# Mutating a nanobody against a deaminase

Target deaminase: MASKPRSSGDSSLVRQVIKTDAAPAAVGPYAQGVSANGFVFSAGQLPIDPSSGTIPATVAGQTKQSLDNVAAVLAAGGATMNTVVKTTVFLKNMNDFSAMNAVYEKYFEAGNAPARSTVEVARLPRDVLVEIEAIALVEKA

Starting nanobody, numbered sequentially rather than by an antibody scheme: QLQLVESGGGLVQAGGSMRLSCAASRNIKYTEMGWHRQAPGKQRELVAKIFLDWTKYADSVKGRFTISRDNTKNTVYLQMNSLKVEDTAVYYCAAIRQALGDYYWGQGTQVTVSS

In silico complex, binder last:
């Protein structure tokens, strides 16, 4: 076998499981993220600090931690927050929208913000206040 | 492509301190960066990693080494305190993106700790 196709440069078309220790480990039947067809899909990110396992007490702290975890999964898949095309924000209480949004806007400029859905849910895992997922484009090398 | 250049290595007395620098050729804000080392006759091993505010350290260096970065200079640092003879190694800066198979390594900088 004289040659072997390099997968890294063009592997964005191939479905690949994304793993990183810079985000909370997957503790169930899911991947932290999956890439395919030039996109990276993050799992919903609970606001767990991957170093300590702790969860910030406030909505603002949880929003920051959830988004930092999203950023880690995206980076492991070859994307960045700058190439996000869609987010979904799950809130335990819609009254927390303004507190969430104040942190969220620091990650996305108005002229380059992704599409977003924000929804109130009956309950989130670990009874957290915020969970966020994202879809992003793989950046060209 | 991403290029990494280490500096700051040299000879240091046991118990002393040294700071390594790694200059990247492009923006590293959303890139997981790390330091690895290879002692003579041993396999290369992880020393520390950093992504945004998250860091991870090898057990052998916890409490003595600190990884940090300056995104405005596209530079990652390794502050090494309380150095021991067993810290003697070539230290490599790395950008590791396992999902894409992209591995970028610097050329390495020698750290020698004398007793």
């Amino acid at each position: 076998m004289a040659s072997k196709p390099r997968s890294s440069g063009d592997s964005s078309l191939v479905r690949q499981v994304i793993k990183t220790d810079a985000a909370p480990a997957a503790v169930g039947p899911y991947a932290q993220g999956v890439s395919a067809n030039g996109f990276v899909f993050s799992a919903g990110q609970l606001p767990i600090d991957p170093s300590s396992g702790t969860i910030p007490a406030t909505v603002a702290g949880q929003t920051k931690q959830s988004l930092d975890n999203v950023a880690a999964v995206l980076a492991a898949g070859g994307a960045t927050m700058n190439t996000v095309v869609k987010t979904t924000v799950f809130l335990k209480n819609m009254n927390d929208f303004s507190a969430m949004n104040a942190v969220y806007e620091k990650y996305f400029e108005a002229g380059n913000a992704p599409a977003r859905s924000t929804v109130e849910v009956a309950r989130l895992p670990r009874d957290v206040l915020v969970e966020i997922e994202a879809i992003a484009l793989v950046e060209k090398a | 492509q991403l290029q990494l250049v280490e500096s700051g290595g040299g000879l240091v007395q046991a118990g002393g301190s040294m700071r390594l620098s790694c200059a990247a050729s492009r923006n590293i804000k959303y890139t997981e960066m790390g330091w690895h080392r290879q002692a003579p006759g041993k396999q290369r091993e992880l020393v520390a990693k950093i992504f945004l505010d998250w860091t991870k350290y090898a057990d052998s260096v916890k409490g003595r080494f600190t990884i940090s970065r300056d995104n405005t200079k596209n530079t990652v640092y390794l502050q090494m305190n309380s150095l021991k003879v067993e810290d003697t190694a070539v230290y490599y800066c790395a950008a590791i993106r396992q999902a894409l198979g992209d591995y970028y390594w610097g050329q390495g900088t020698q750290v020698t700790v004398s007793s």

All structures and binding outcomes here are computed predictions, not measurements.

## Candidate 1

What happens with K to R at position 49 and F to G at position 51, both in the binder's CDR2?

Result: Predicted binding is far weaker, so the starting design remains the baseline. There, K49 forms a salt bridge with target D21, and F51 rests against target A22, A71, A72 and A75. The candidate has no reliable placement. Glycine probably leaves that alanine patch uncovered, though either mutation could contribute.

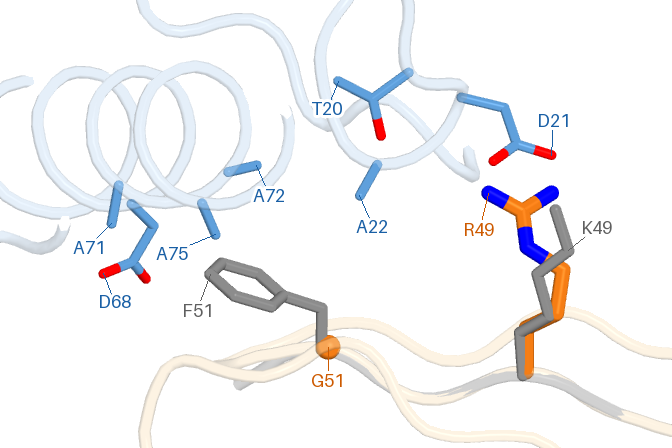
The mutations at 49 and 51 are overlaid on the earlier pose, with old side chains gray, new ones orange and target residues, including D21 and A72, blue. Here and below, any dashes link polar atoms that lie close in one sampled model; the discussion ignores those that don't recur across predictions.

## Candidate 2

What follows from K to R at position 29 in CDR1 and Q to E at position 98 in CDR3?

Result: Predicted binding is stronger, and both mutations enter the baseline. Neither old residue holds a steady contact. Now R29 hydrogen-bonds to the backbone of target K106, while E98 grazes target A76. Binder Y30 and R97 gain hydrogen bonds to the target backbone at Y107 and E139, respectively. Repulsion between binder E32 and target D21 disappears, as do K49's salt bridge and W54's hydrogen bond to target S51. The new backbone bonds may explain the gain, but neither mutation can be credited alone.

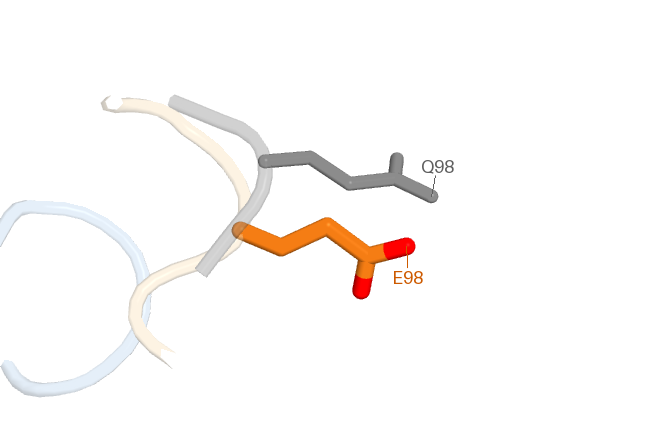
A close-up shows Q to E at position 98.

## Candidate 3

How does the binder fare with R to K at position 29 and R to S at position 97 in CDR3?

Result: Binding is predicted to be much weaker, and the baseline stands. The arginines hydrogen-bond to the target backbone at K106 and E139; without them, no dependable pose emerges. Since the starting design docks with K29, suspicion falls on serine, which is probably too short to reach.

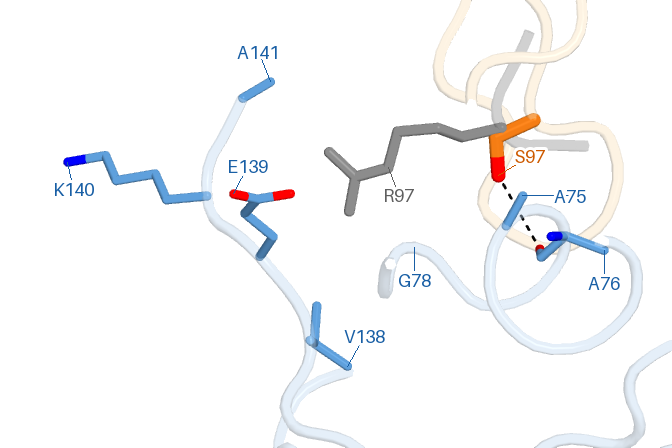
R to S at position 97 appears with target G78, E139 and A141.

## Candidate 4

What about Y to H at position 30 in CDR1 with L to N at position 52 in CDR2?

Result: The pair is dropped, with far weaker predicted binding. In the baseline, Y30 lies against target A71, T80, M81 and N82, and L52 against target D68. The candidate's placement is uncertain. Both replacements are more polar and may pack poorly, but their effects cannot be separated.

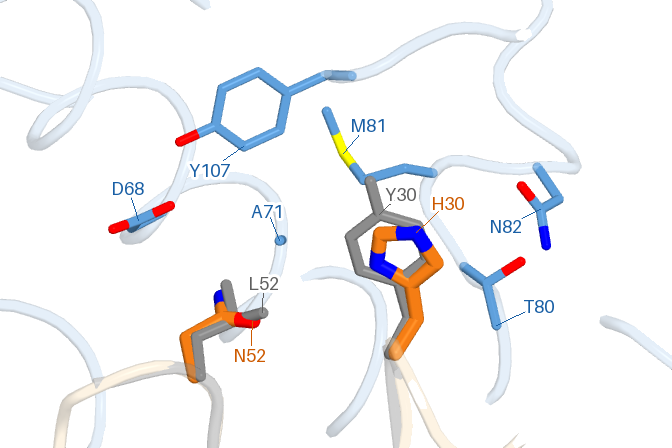
The mutations at 30 and 52 are overlaid on the earlier pose beside target D68, T80 and M81.

## Candidate 5

What comes of L to E at position 100 and Y to F at position 104, both in CDR3?

Result: Predicted binding weakens, leaving the baseline unchanged. L100 touches target G78 and Y104 touches target A141, whereas neither replacement keeps a steady contact. The binder shifts, bringing F51 against target A22 but losing its hydrogen bonds to target Y107 and E139. A charged glutamate plausibly suits the surface around a glycine less well than leucine does.

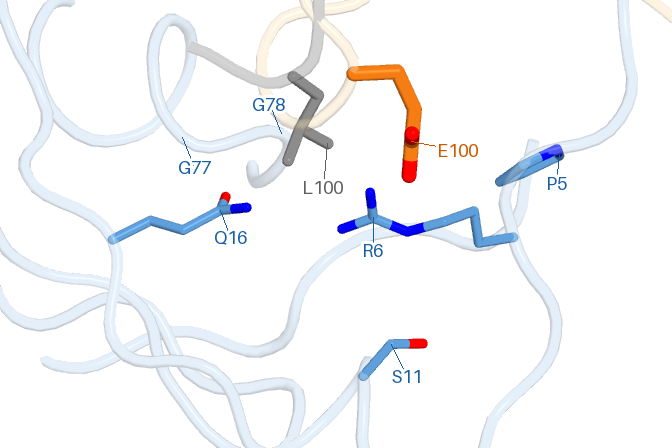
L to E at position 100 is drawn with target Q16, G77 and G78.

## Candidate 6

What does R to K at position 97 do alone?

Result: It makes predicted binding far weaker, so R97 stays. Arginine hydrogen-bonds to the backbone of target E139, while the lysine candidate finds no convincing pose. Positive charge is evidently insufficient; arginine's reach and broad hydrogen-bonding tip may be what lysine lacks.

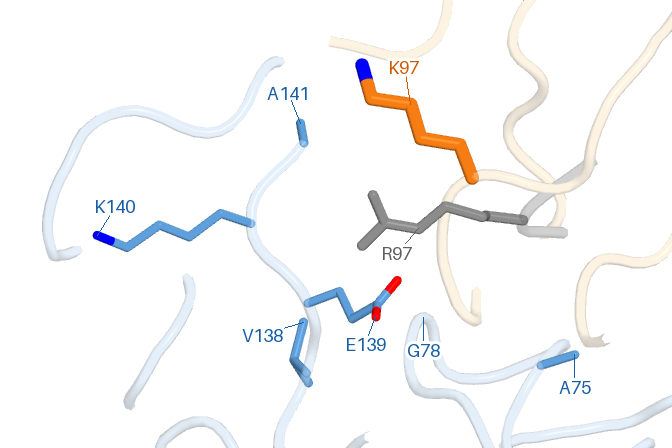
Target G78, E139 and A141 accompany R to K at position 97.

## Candidate 7

What if W to Y at position 54 in CDR2 accompanies R to K at position 97?

Result: Predicted binding is again much weaker, and neither is kept. Baseline W54 lies against target loop residues D21, A22 and P50 and hydrogen-bonds to the D21 backbone. The candidate cannot be placed reliably, but K97 alone has that effect, so this says little about tyrosine.

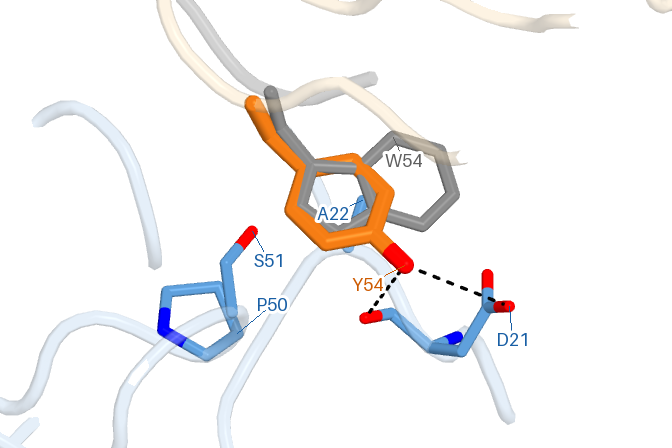
W to Y at position 54 appears with target D21, A22 and P50.

## Candidate 8

How does F to I at position 51 affect the design?

Result: Stronger predicted binding makes this the baseline. Phenylalanine covers target A71, A72 and A75, whereas isoleucine contacts just A72. Binder Y30 trades packing against target A71 for Y107, and R97 settles against target G78. A compact hydrophobic side chain on this helix may let neighbouring binder loops seat better, while supplying packing that glycine cannot.

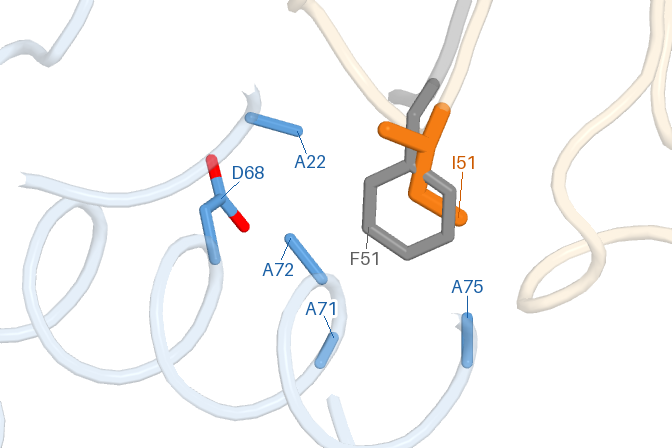
F to I at position 51 is shown beside target A71, A72 and A75.

## Candidate 9

What is the effect of D to Y at position 53 in CDR2 and L to N at position 100?

Result: Predicted binding is far weaker, and the baseline holds. D53's salt bridge to target K64 gives way to a glancing tyrosine contact. N100 only brushes target Q16, whereas leucine covers target G77 and G78. New contacts form with target S11, A75 and A76, but others with P50, N82 and K106 vanish. The losses apparently outweigh any relief from removing D53's negative charge near target D68.

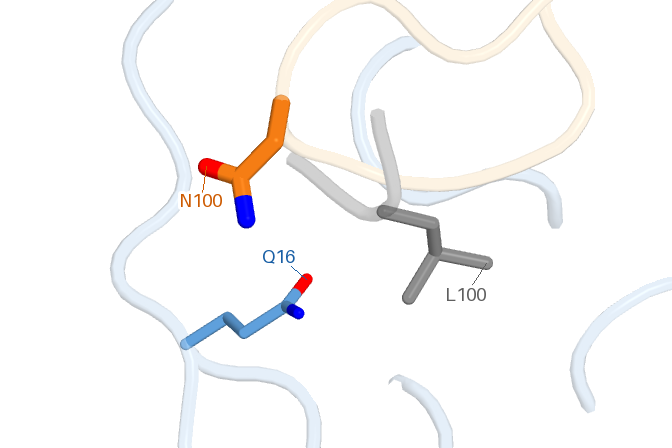
L to N at position 100 appears near target Q16, with the old binder overlaid on the new pose.

## Candidate 10

What happens with Y to M at position 30?

Result: This mutation is discarded because predicted binding is much weaker. Y30 nestles against target T80, M81, N82 and Y107 and hydrogen-bonds to the Y107 backbone. Methionine yields no trustworthy pose, suggesting that a flexible hydrophobic chain cannot replace the flat ring.

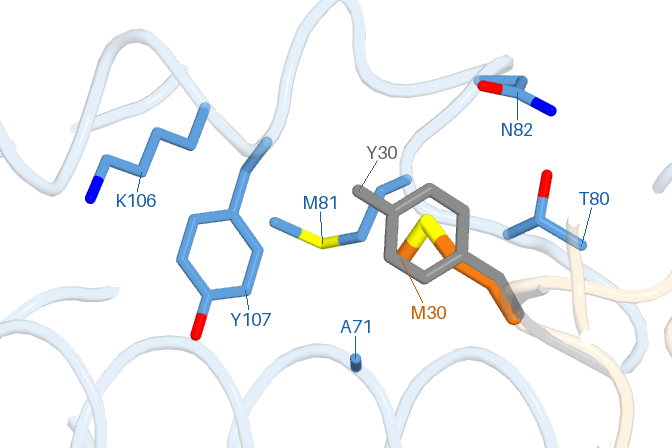
Y to M at position 30 is overlaid on the earlier pose near target T80, M81 and Y107.

## Candidate 11

What about Y to F at position 30 with Y to T at position 104?

Result: Binding is predicted to be stronger, and both mutations join the baseline. F30 retains packing against target T80, M81 and Y107, giving up the hydrogen bond and the N82 contact. T104 scarcely reaches target A141, which binder R97 now lies against in place of Y104. The ring at 30 seems to matter more than its hydroxyl, although the gain could come from either mutation.

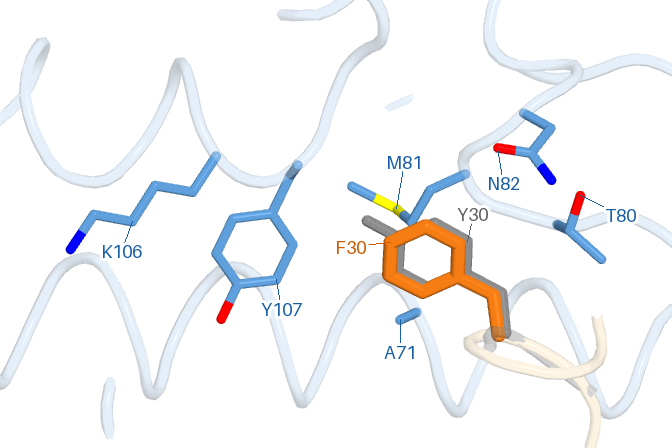
Y to F at position 30 is drawn with target T80, M81 and Y107.

## Candidate 12

What follows from T to Y at position 31 in CDR1 and R to I at position 97?

Result: Predicted binding is about the same, so the baseline is retained. T31 grazes target T80; Y31 packs against it and hydrogen-bonds to target E139. I97 rests on target G77 and G78 but loses arginine's hydrogen bonds to the G78 and E139 backbone, and binder L100 leaves G77. Tyrosine may compensate by taking over the link to E139.

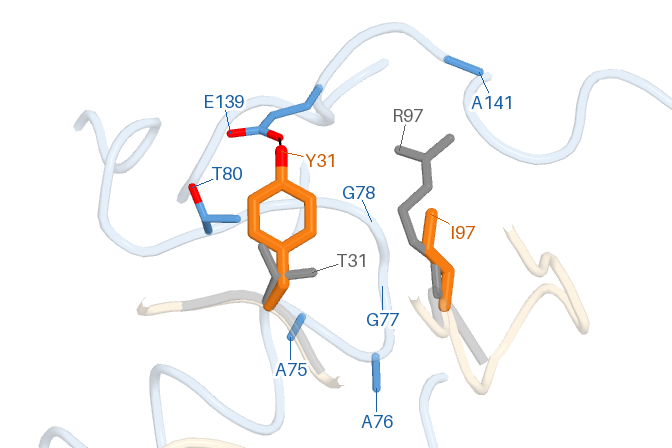
The mutations at 31 and 97 appear with target G78, T80 and E139.

## Candidate 13

How do K to T at position 56 in CDR2 and L to D at position 100 fare?

Result: They give far weaker predicted binding and are dropped. Baseline K56 forms a salt bridge with target D21, and L100 covers target G77 and G78. The candidate has no reliable pose. Losing the charge pair, the nonpolar packing or both could be responsible.

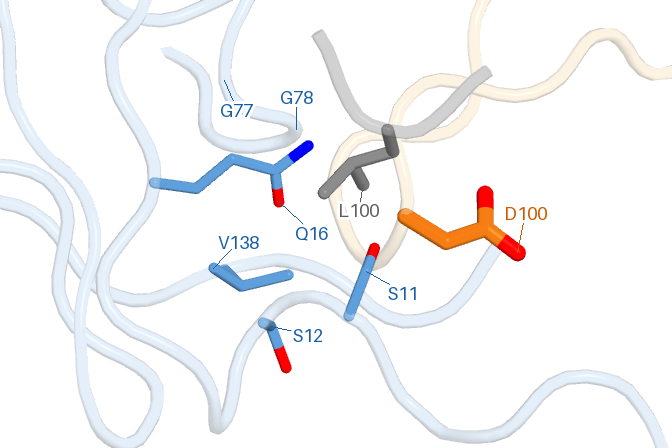
L to D at position 100 is overlaid on the earlier pose beside target G77 and G78.

## Candidate 14

What comes of R to K at position 26 in CDR1 and I to L at position 96 in CDR3?

Result: Predicted binding becomes much weaker, and the baseline stays. Both positions only skim the target before and after, so their own contacts do not explain this. Elsewhere, binder W54 loses its hydrogen bond to the target D21 backbone, and A99 parts from target Q16 and I18. Despite gains, including a salt bridge from K49 to target D21, the loops may sit less favorably.

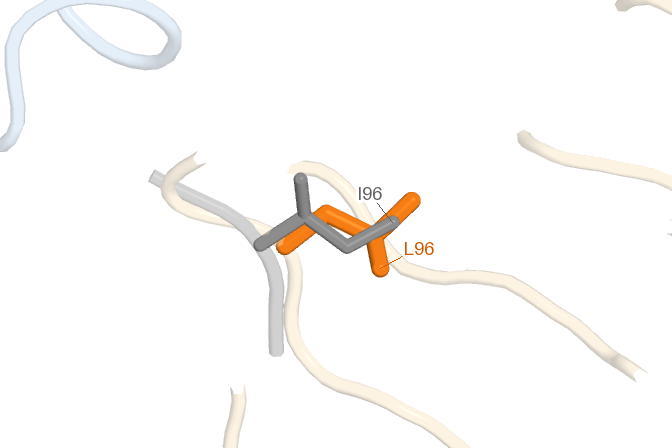
A close-up shows I to L at position 96.

## Candidate 15

What happens with W to Y at position 54 and L to F at position 100?

Result: Predicted binding is weaker, and neither is adopted. Y54 preserves tryptophan's contacts and adds a hydrogen bond to target D21. F100 spreads over target S11, S12, Q16 and G77 but leaves G78, while binder R97 loses its hold on target E139 and A141. The bulkier ring may displace CDR3, though its effect is not isolated.

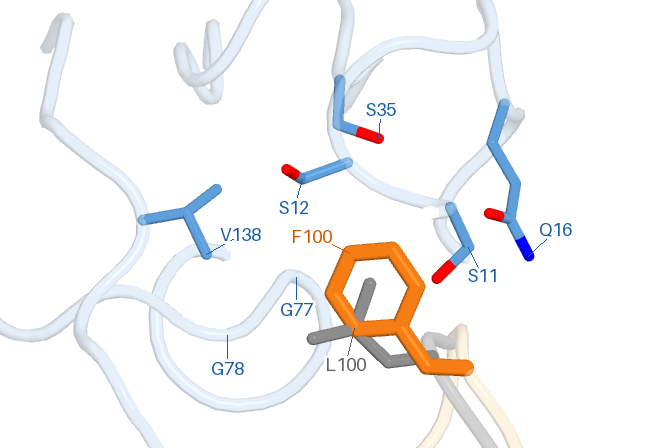
L to F at position 100 appears with target S11, S12, Q16 and G77.

## What does this target want from a binder?

Candidate 11 is the best overall, with far stronger predicted binding than the start and a confidently modelled interface. Its new residues are R29, F30, I51, E98 and T104.

Final sequence: QLQLVESGGGLVQAGGSMRLSCAASRNIRFTEMGWHRQAPGKQRELVAKIILDWTKYADSVKGRFTISRDNTKNTVYLQMNSLKVEDTAVYYCAAIREALGDYTWGQGTQVTVSS

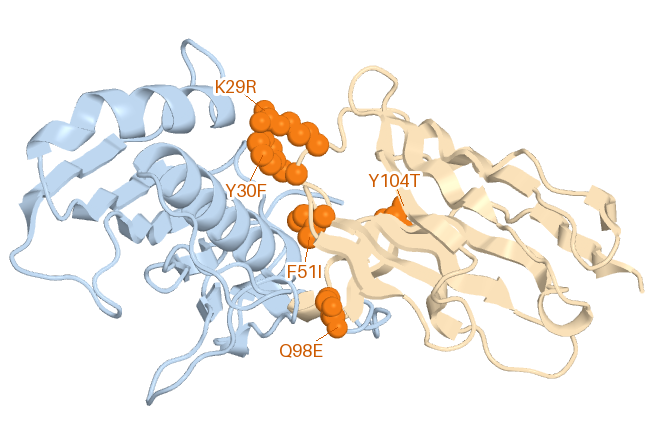
The final complex shows the target in pale blue, the binder in pale orange and side chains changed from the start as orange spheres.

In CDR1, the predictions favor a phenyl ring at 30 against target T80, M81 and Y107, alongside R29 bonding to the target K106 backbone. In CDR2, they favor compact, hydrophobic I51 against target A72. The best design also retains L52 and W54 for packing, with acidic D53 and basic K56 pairing with target K64 and D21, although none of these is tested alone.

CDR3 largely grips the target's backbone: R97 bonds to target G78 and E139, and the main chain of E98 and A99 to target A76. Leucine is favored at 100, over target G77 and G78; every replacement, always paired with another mutation, gives weaker predicted binding.

The predictions argue most directly against methionine at 30 and lysine at 97, and more tentatively against glycine at 51 and charged, polar or bulkier residues at 100. They favor preserving the fit across all three loops over simply adding contacts.